A glutamate in a loop just past the end of a helix gave this site its landmark, offering its carboxylate to the backbone of an antibody loop. It belonged to HndB, a subunit of an NADP-reducing hydrogenase from Anaerolineae, and the binder was an antibody Fv. Nothing was tested at the bench: all structures and effects on binding came from a model.

Target: MDRIRSLDDLKKAKDSALQKEREEAEKHRFQVRVSLGSCGIAVGAAETFEALERLIVEKEANGVLLKKVGCIGLCSLEPVIQVAETDRPQVTYGKVTPAVARRIFAEHIEKGLVVQEFVVEKI

Starting Fv: VH: EVKLVESGGGLVQPGGSLKLSCAASGIDFSKTQMSWVRQTPEKRLEWVAYIRGVSGDTYYPDTVKGRFTISRDNAKNSLYLQMSSLRSEDTAMYYCARLPSPFGSPRDKYVWGAGTTVTVSS VL: DIQMTQSPSSLSASLGGKVTITCKASQDIGDRLAWYQHKPGKGPRLLIQYASTLQPDIPSRFTGSGSGRDYSFSISNLEPEDIAIYYCLQYFDDYTFGGGTQLEIK

Computed backbone of the complex, before any changes:
């Protein structure tokens, strides 16, 4: 983005970002956020992200938006993912290996059943 | 605009075979799951097959398994239904359709064609 | 195999009125429930997906609700063009259509 030169330019950039976010939410029933800060990468969060990417392609899950996010302050529970479905509470999962990610996809995303074993109680 | 156009219906004797076609436009066909659904004379709707875009995996209910084969030609944006060992109860209006999926986008276009009639009668 | 029980099989109502159609699933289907309108000579038209999400270009007088196994569909301010057969569809595990409801307007 070119240098912002005025309050009007800043407002336009903000409004454009909000509209893009709204448009993505309208396209996707699910948002899955993978924490890929340095803590997460050290314990395999990249492999978790890649496992979810393959599932989305394989299952043609075009209602699932997979996002990379930074550290959310839960490093001892990494790899961490957050699953948000429209009109349902967001669920945060910890210790999510690729195998656990596949299970969360099959149970939570496909069937609406929270995988309680891996739920992080807060946020 | 998403458009689905079926063809290939007709009159066939019991035990016979028939191949239906569906031409698709306005969608990313190679990445789109497609279905055949039929409406019986009693106005019941029944799915008869679906095929995934990426994997090409096919699915059938027990009522048609082994007799019907769904296939696709992504280069031609075309969907097919090969029907064999036809029975009188297969008489129906057959629709090419894009049906919702459990994790599909709510903004996608889920449309049906106008249908093609298959009559299985002596 | 998920079974869908749609009620009633037919109904008749006055212009400007309201009707309600129900579908009951044999198991929890996680809101993977769609409502279709089907008129002669045309393909079925998707009205609602995910139990309550109205499709673009569908008037707001069509509504859907429910969860788990029990789902409802309503049409308010009935118009002559609403004469059709209405179907629910579960898409949680493969596909099952309800038996249909023929709507007539007297």
């Amino acid at each position: 983005m070119d240098r912002i030169r005025s309050l009007d330019d800043l407002k336009k950039a903000k409004d454009s970002a909000l509209q893009k976010e709204r448009e993505e939410a309208e396209k996707h029933r699910f948002q899955v956020r993978v924490s890929l800060g340095s803590c997460g990468i050290a314990v395999g969060a990249a492999e978790t992200f890649e496992a979810l990417e393959r599932l989305i392609v394989e299952k043609e899950a075009n209602g699932v938006l997979l996002k990379k996010v930074g550290c959310i302050g839960l490093c001892s529970l990494e790899p961490v993912i957050q699953v948000a479905e429209t009109d349902r509470p967001q669920v945060t999962y910890g210790k999510v290996t690729p195998a656990v990610a596949r299970r969360i996809f099959a149970e939570h995303i496909e069937k609406g059943l929270v995988v309680q074993e891996f739920v992080v109680e807060k946020i | 605009e998403v458009k689905l156009v079926e063809s290939g219906g007709g009159l066939v004797q019991p035990g016979g075979s028939l191949k239906l076609s569906c031409a698709a436009s306005g969608i990313d066909f190679s990445k789109t799951q497609m279905s055949w659904v039929r409406q019986t004379p009693e106005k019941r709707l029944e799915w008869v097959a679906y095929i995934r875009g990426v994997s090409g995996d096919t699915y059938y209910p027990d009522t048609v398994k082994g007799r019907f084969t769904i296939s696709r030609d992504n280069a031609k944006n075309s969907l097919y239904l090969q029907m064999s060992s036809l029975r009188s109860e297969d008489t129906a209006m057959y629709y090419c359709a894009r049906l919702p999926s459990p994790f599909g986008s709510p903004r996608d276009k889920y449309v049906w064609g106008a249908g093609t009639t298959v009559t299985v009668s002596s | 195999d998920i079974q869908m029980t749609q009620s009633p099989s037919s109904l008749s109502a006055s212009l400007g009125g309201k009707v309600t159609i129900t579908c009951k699933a044999s198991q929890d289907i996680g809101d993977r429930l769609a409502w279709y309108q089907h008129k002669p000579g045309k393909g079925p038209r998707l009205l609602i997906q995910y139990a309550s999400t109205l499709q673009p270009d569908i008037p707001s007088r069509f509504t859907g609700s429910g969860s788990g196994r029990d789902y409802s569909f309503s049409i308010s301010n009935l118009e002559p063009e609403d004469i059709a057969i209405y179907y629910c569809l579960q898409y949680f595990d493969d596909y099952t259509f309800g038996g249909g409801t023929q709507l007539e307007i007297k």

Numbering runs sequentially along each chain, following no antibody scheme. Binder positions are marked heavy or light; the others, including that glutamate, E60, are the target's. Each trial modified the incumbent, the best design up to that point.

Trial 1 was heavy T32->W + R52->M + R107->G. The threonine, in CDR-H1, grazed E60; the CDR-H2 arginine brushed K59 and E60; the CDR-H3 arginine lay against K27 and formed a salt bridge with E26. Predicted binding was reduced. Tryptophan added little, methionine settled against K59 and E60, and glycine held nothing. The lost salt bridge was a plausible, though not isolated, cause.

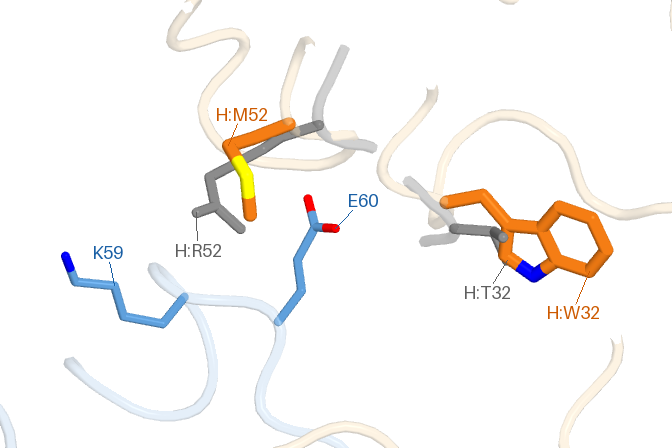
Heavy R52->M and T32->W near K59 and E60, with old side chains gray, new ones orange and target residues blue. Dashes in these pictures mark polar contacts in a single prediction; the text follows the consensus of the predictions, so the two can differ.

Trial 2 combined heavy V54->Y + S105->N + D108->S. The valine, in CDR-H2, rested on E60 and bonded to it through its backbone. In CDR-H3, serine and aspartate both hydrogen-bonded to N62, the serine also to the K27 backbone. The predicted effect was strongly negative, and the model could not place the antibody reliably. Disturbing both partners of N62 may have been responsible.

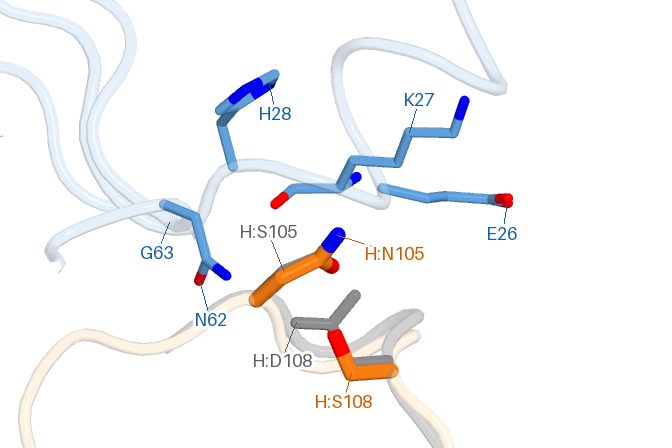
Heavy S105->N and D108->S beside K27, H28 and N62.

Trial 3, heavy R52->G, removed the arginine that brushed K59 and E60. This was computed to be unfavorable. Glycine only grazed E60, while heavy Q33 gained contact with it. The contacts did not explain the loss; perhaps the loop became too flexible.

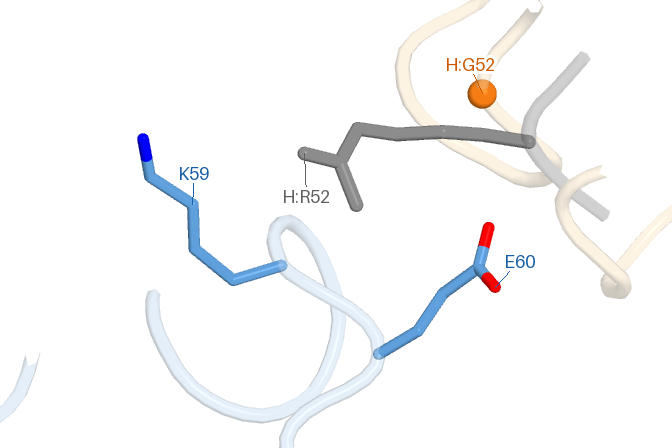
Heavy R52->G near K59 and E60.

Trial 4 paired heavy V54->K + light F92->Y, changing the valine on E60 and a CDR-L3 phenylalanine lying against K111. By the model, the variant was less likely to bind. Lysine kept the backbone bond and reached V57 but formed no salt bridge, and tyrosine stayed on K111. Neither offered a clear explanation.

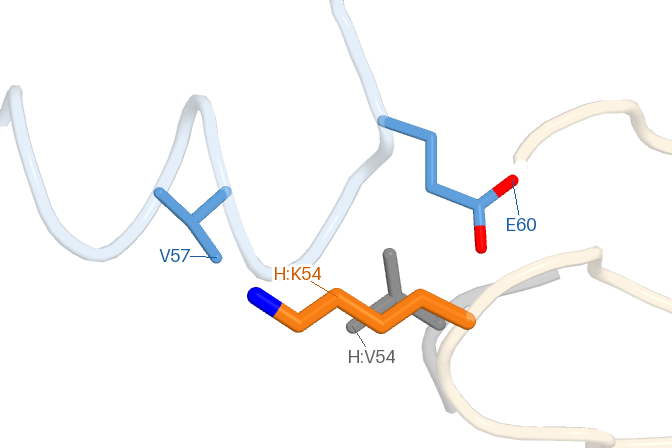
Heavy V54->K with V57 and E60.

In trial 5, light F92->D alone replaced the ring on K111. The predicted effect was negative. Aspartate merely skimmed E110 and K111, suggesting that a broad surface against the lysine's hydrocarbon stem served better than an opposite charge.

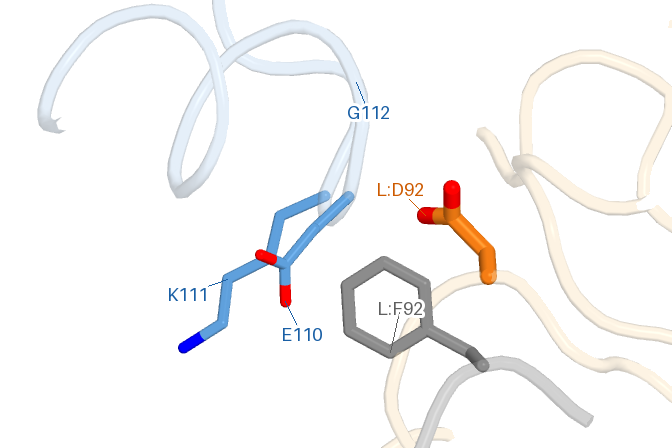
Light F92->D near E110, K111 and G112.

Trial 6 made heavy P102->R at a CDR-H3 proline in glancing contact with F30 and E110. Predicted binding was sharply reduced, and no dependable complex emerged. Proline restricts the backbone, so it may have shaped the loop; arginine may also have been too large.

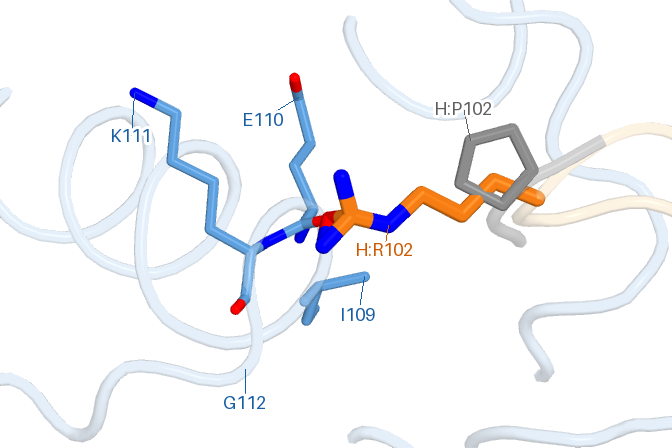
Heavy P102->R beside I109, E110 and K111.

Trial 7 was heavy S55->T, at a CDR-H2 serine just within reach of E60. Predicted binding improved, and this became the incumbent. Threonine leaned on E58, its extra methyl group probably supplying surface that serine lacked.

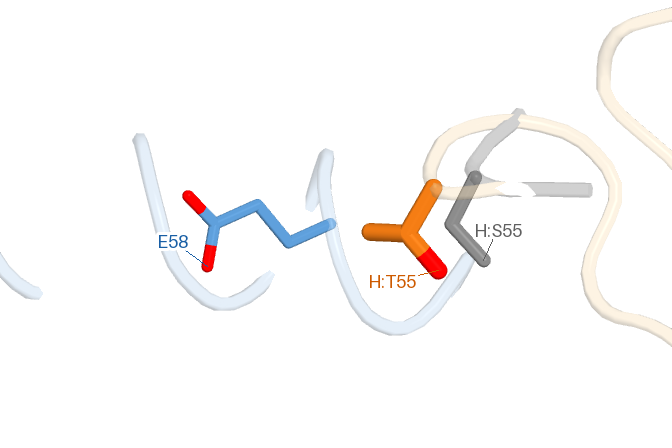
Heavy S55->T next to E58.

Trial 8 brought together heavy F103->N + heavy S105->I + light Y50->R. The CDR-H3 phenylalanine touched K59, A61 and E110 and shared a backbone hydrogen bond with G63. The serine bridged K27 and N62, and the CDR-L2 tyrosine lay on R29. The set was computed to be unfavorable. Asparagine retained A61 and G63, isoleucine lost the bond to K27, and arginine gained a salt bridge to E85 while crowding the positive R29. The missing hydrogen bond or the repulsion could have outweighed that gain.

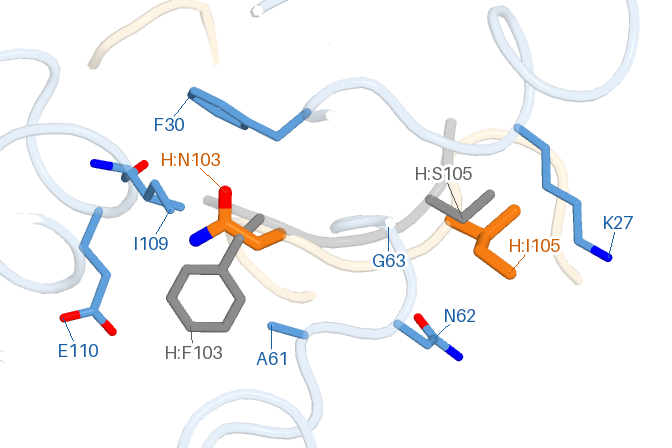
Heavy F103->N and S105->I among K27, A61, N62 and G63.

Trial 9 tested heavy T32->S + heavy Q33->G + light G30->N. Both CDR-H1 residues grazed E60, and the CDR-L1 glycine had no lasting contact. The model found this design more likely to bind, and all three changes were carried forward. Asparagine hydrogen-bonded to R88, although light R32 lost its bond to the I109 backbone. The new bond may have helped, as may the smaller residues near E60.

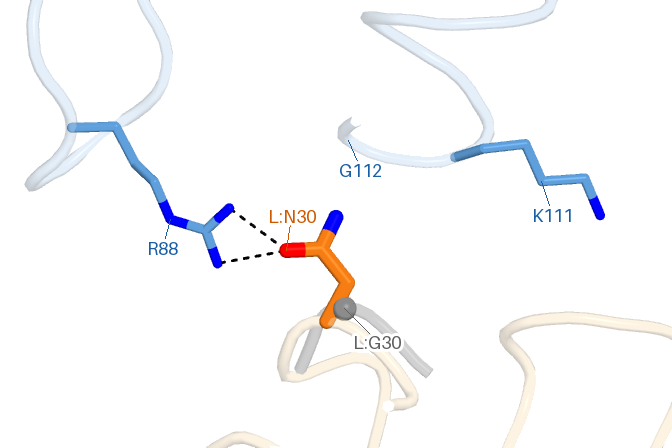
Light G30->N near R88, K111 and G112.

Trial 10 was heavy V54->Y + light D93->N. The valine now touched V57, E58 and E60, while the CDR-L3 aspartate had no steady partner. Predicted binding was reduced. Tyrosine kept the backbone bond to E60 but no longer nestled against it, and asparagine remained unengaged. Compact valine may have fitted better, though it was never changed alone.

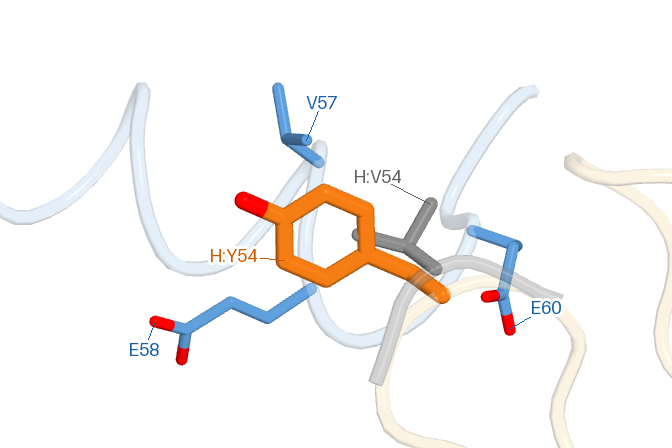
Heavy V54->Y with V57, E58 and E60.

Trial 11, light R32->S + Y50->R, altered the CDR-L1 arginine paired with E85 and the tyrosine on R29. It was computed to be very unfavorable. Serine lost contact, and the new arginine took over E85 while pressing against R29. Heavy-chain contacts with E58 and N62 also weakened. Apparently the salt bridge could not simply be moved to another loop.

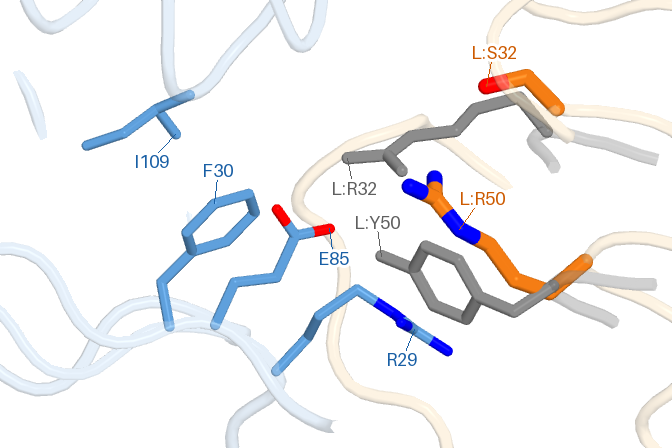
Light R32->S and Y50->R around R29, E85 and I109.

Trial 12 introduced heavy R52->K + heavy S105->D + light N30->H. The arginine lay along K59, the serine bonded to K27 and N62, and the asparagine to R88. The variant was far less likely to bind, by the model. Lysine and histidine found the backbones of E58 and K111, respectively, but aspartate lost K27 and heavy V54 let go of E58 and E60. Aspartate cannot donate a side-chain hydrogen bond as serine does, which may have contributed.

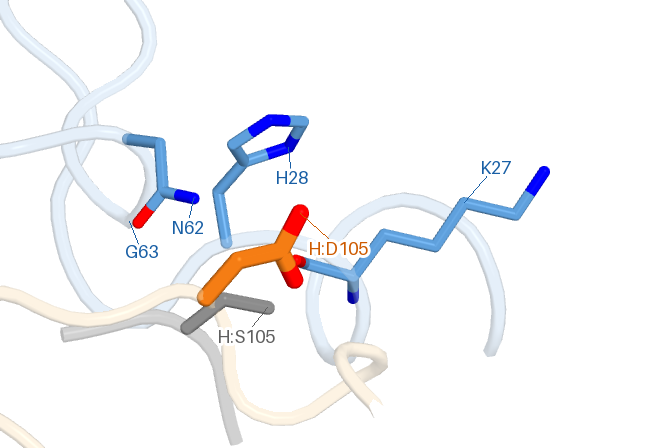
Heavy S105->D beside K27, H28 and N62.

Trial 13 joined heavy F103->G + light F92->Y. The heavy-chain ring touched K59, A61, F105, I109 and E110; the light-chain ring lay on K111. The predicted effect was positive, making this the incumbent. Glycine kept only the backbone bond to G63, and tyrosine stayed on K111. Heavy P102 now rested on E110, light N30 traded R88 for the K111 backbone, and light R32 regained the I109 backbone. Removing bulk may have let the loops seat closer, but the added hydroxyl could also have mattered.

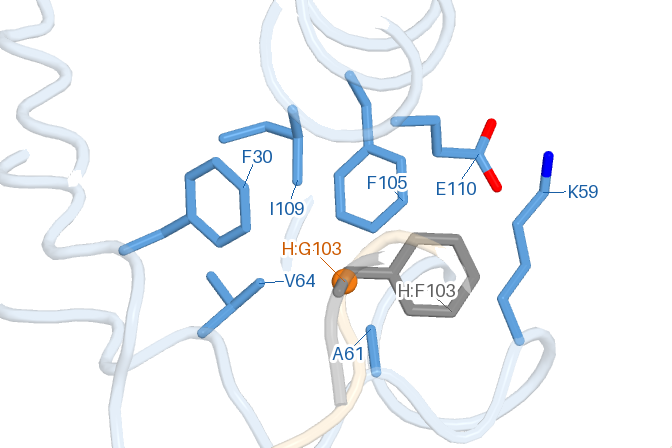
Heavy F103->G amid K59, A61, F105, I109 and E110.

Trial 14 restored starting residues with heavy G103->F + light N30->G + light Y92->F, at positions contacting the G63 backbone, the K111 backbone and K111, respectively. Predicted binding was greatly reduced. The heavy-chain ring recovered most of its contacts, but glycine lost the K111 bond, and light R32 lost its hold on E110 and K111. This supported the value of the three incumbent residues together, without separating them.

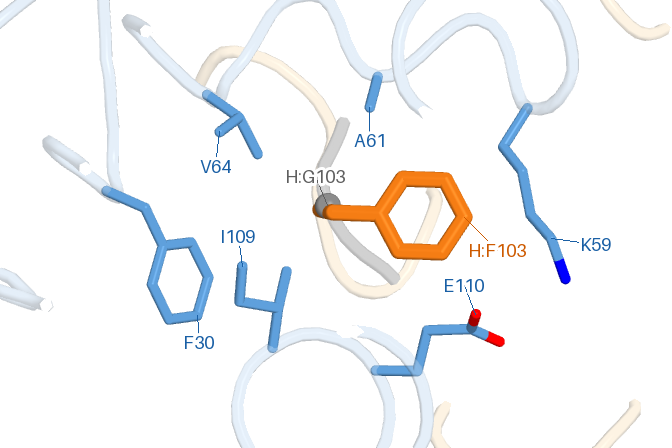
Heavy G103->F among K59, A61, I109 and E110.

Trial 15, heavy S32->G, trimmed a serine at the fringe of E60. Predicted binding was essentially unchanged, and the incumbent stayed. Glycine still grazed E60, and heavy R52 gained a bond to the K59 backbone. The serine side chain seemed to contribute little.

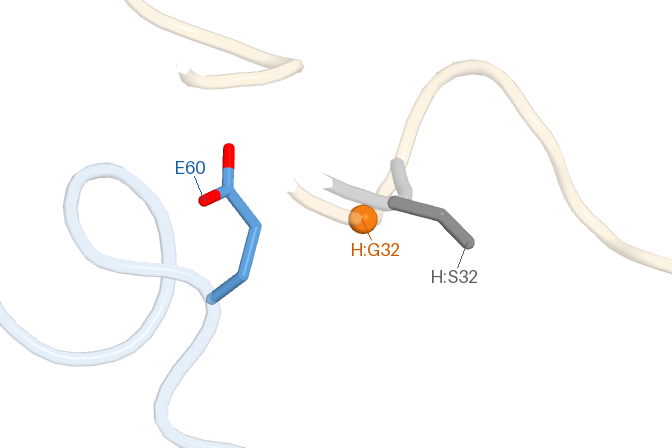
Heavy S32->G near E60.

Trial 16 was heavy G33->T + heavy S105->Y + light Y92->W. The glycine backbone bonded to E60, the serine held K27 and N62, and the tyrosine lay on K111. The combination was computed to be highly unfavorable, leaving the binding arrangement uncertain. Each change added bulk, so crowding was a reasonable guess.

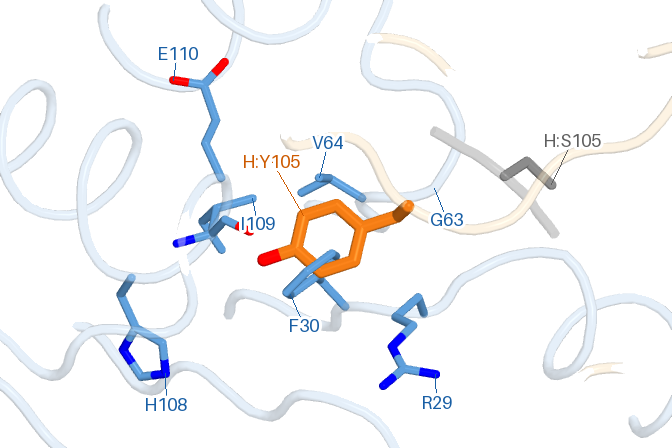
Heavy S105->Y, laid onto the incumbent's pose, near R29, F30, G63 and I109.

The best design came from trial 13, with a confidently modelled interface and much better predicted binding than the start. It carried heavy T32->S + Q33->G + S55->T + F103->G and light G30->N + F92->Y.

Final Fv: VH: EVKLVESGGGLVQPGGSLKLSCAASGIDFSKSGMSWVRQTPEKRLEWVAYIRGVTGDTYYPDTVKGRFTISRDNAKNSLYLQMSSLRSEDTAMYYCARLPSPGGSPRDKYVWGAGTTVTVSS VL: DIQMTQSPSSLSASLGGKVTITCKASQDINDRLAWYQHKPGKGPRLLIQYASTLQPDIPSRFTGSGSGRDYSFSISNLEPEDIAIYYCLQYYDDYTFGGGTQLEIK

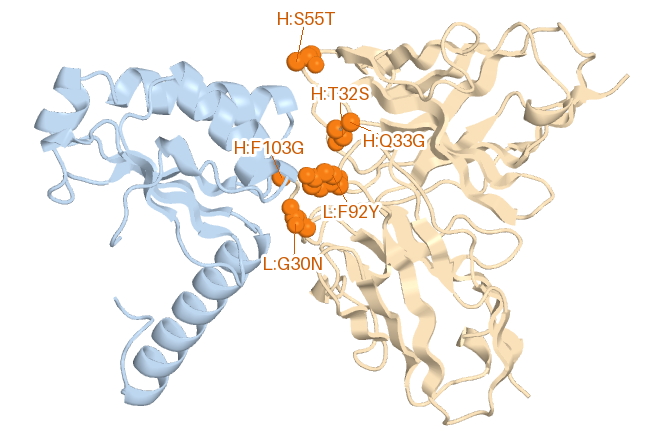
The final complex, with the target pale blue, the binder pale orange and side chains differing from the start as orange spheres.

Overall, the predictions favored backbone hydrogen bonds to E60 from heavy G33, G53 and V54, with compact, branched side chains at heavy 54 and 55 against E58 and arginine retained at heavy 52. In CDR-H3 they favored proline at 102, glycine at 103 facing G63, and serine at 105 and aspartate at 108 around N62. Salt bridges joined heavy R107 to E26, light D31 to R88 and light R32 to E85. Aromatic rings at light 50 and 92 suited R29 and K111, with light N30 bonding to the K111 backbone.

The changes to avoid were arginine at heavy 102, glycine at heavy 52 and aspartate at light 92, each unfavorable alone in the model. Variants replacing heavy V54 or S105, or putting arginine at light 50, also consistently lost predicted binding, though always alongside other changes.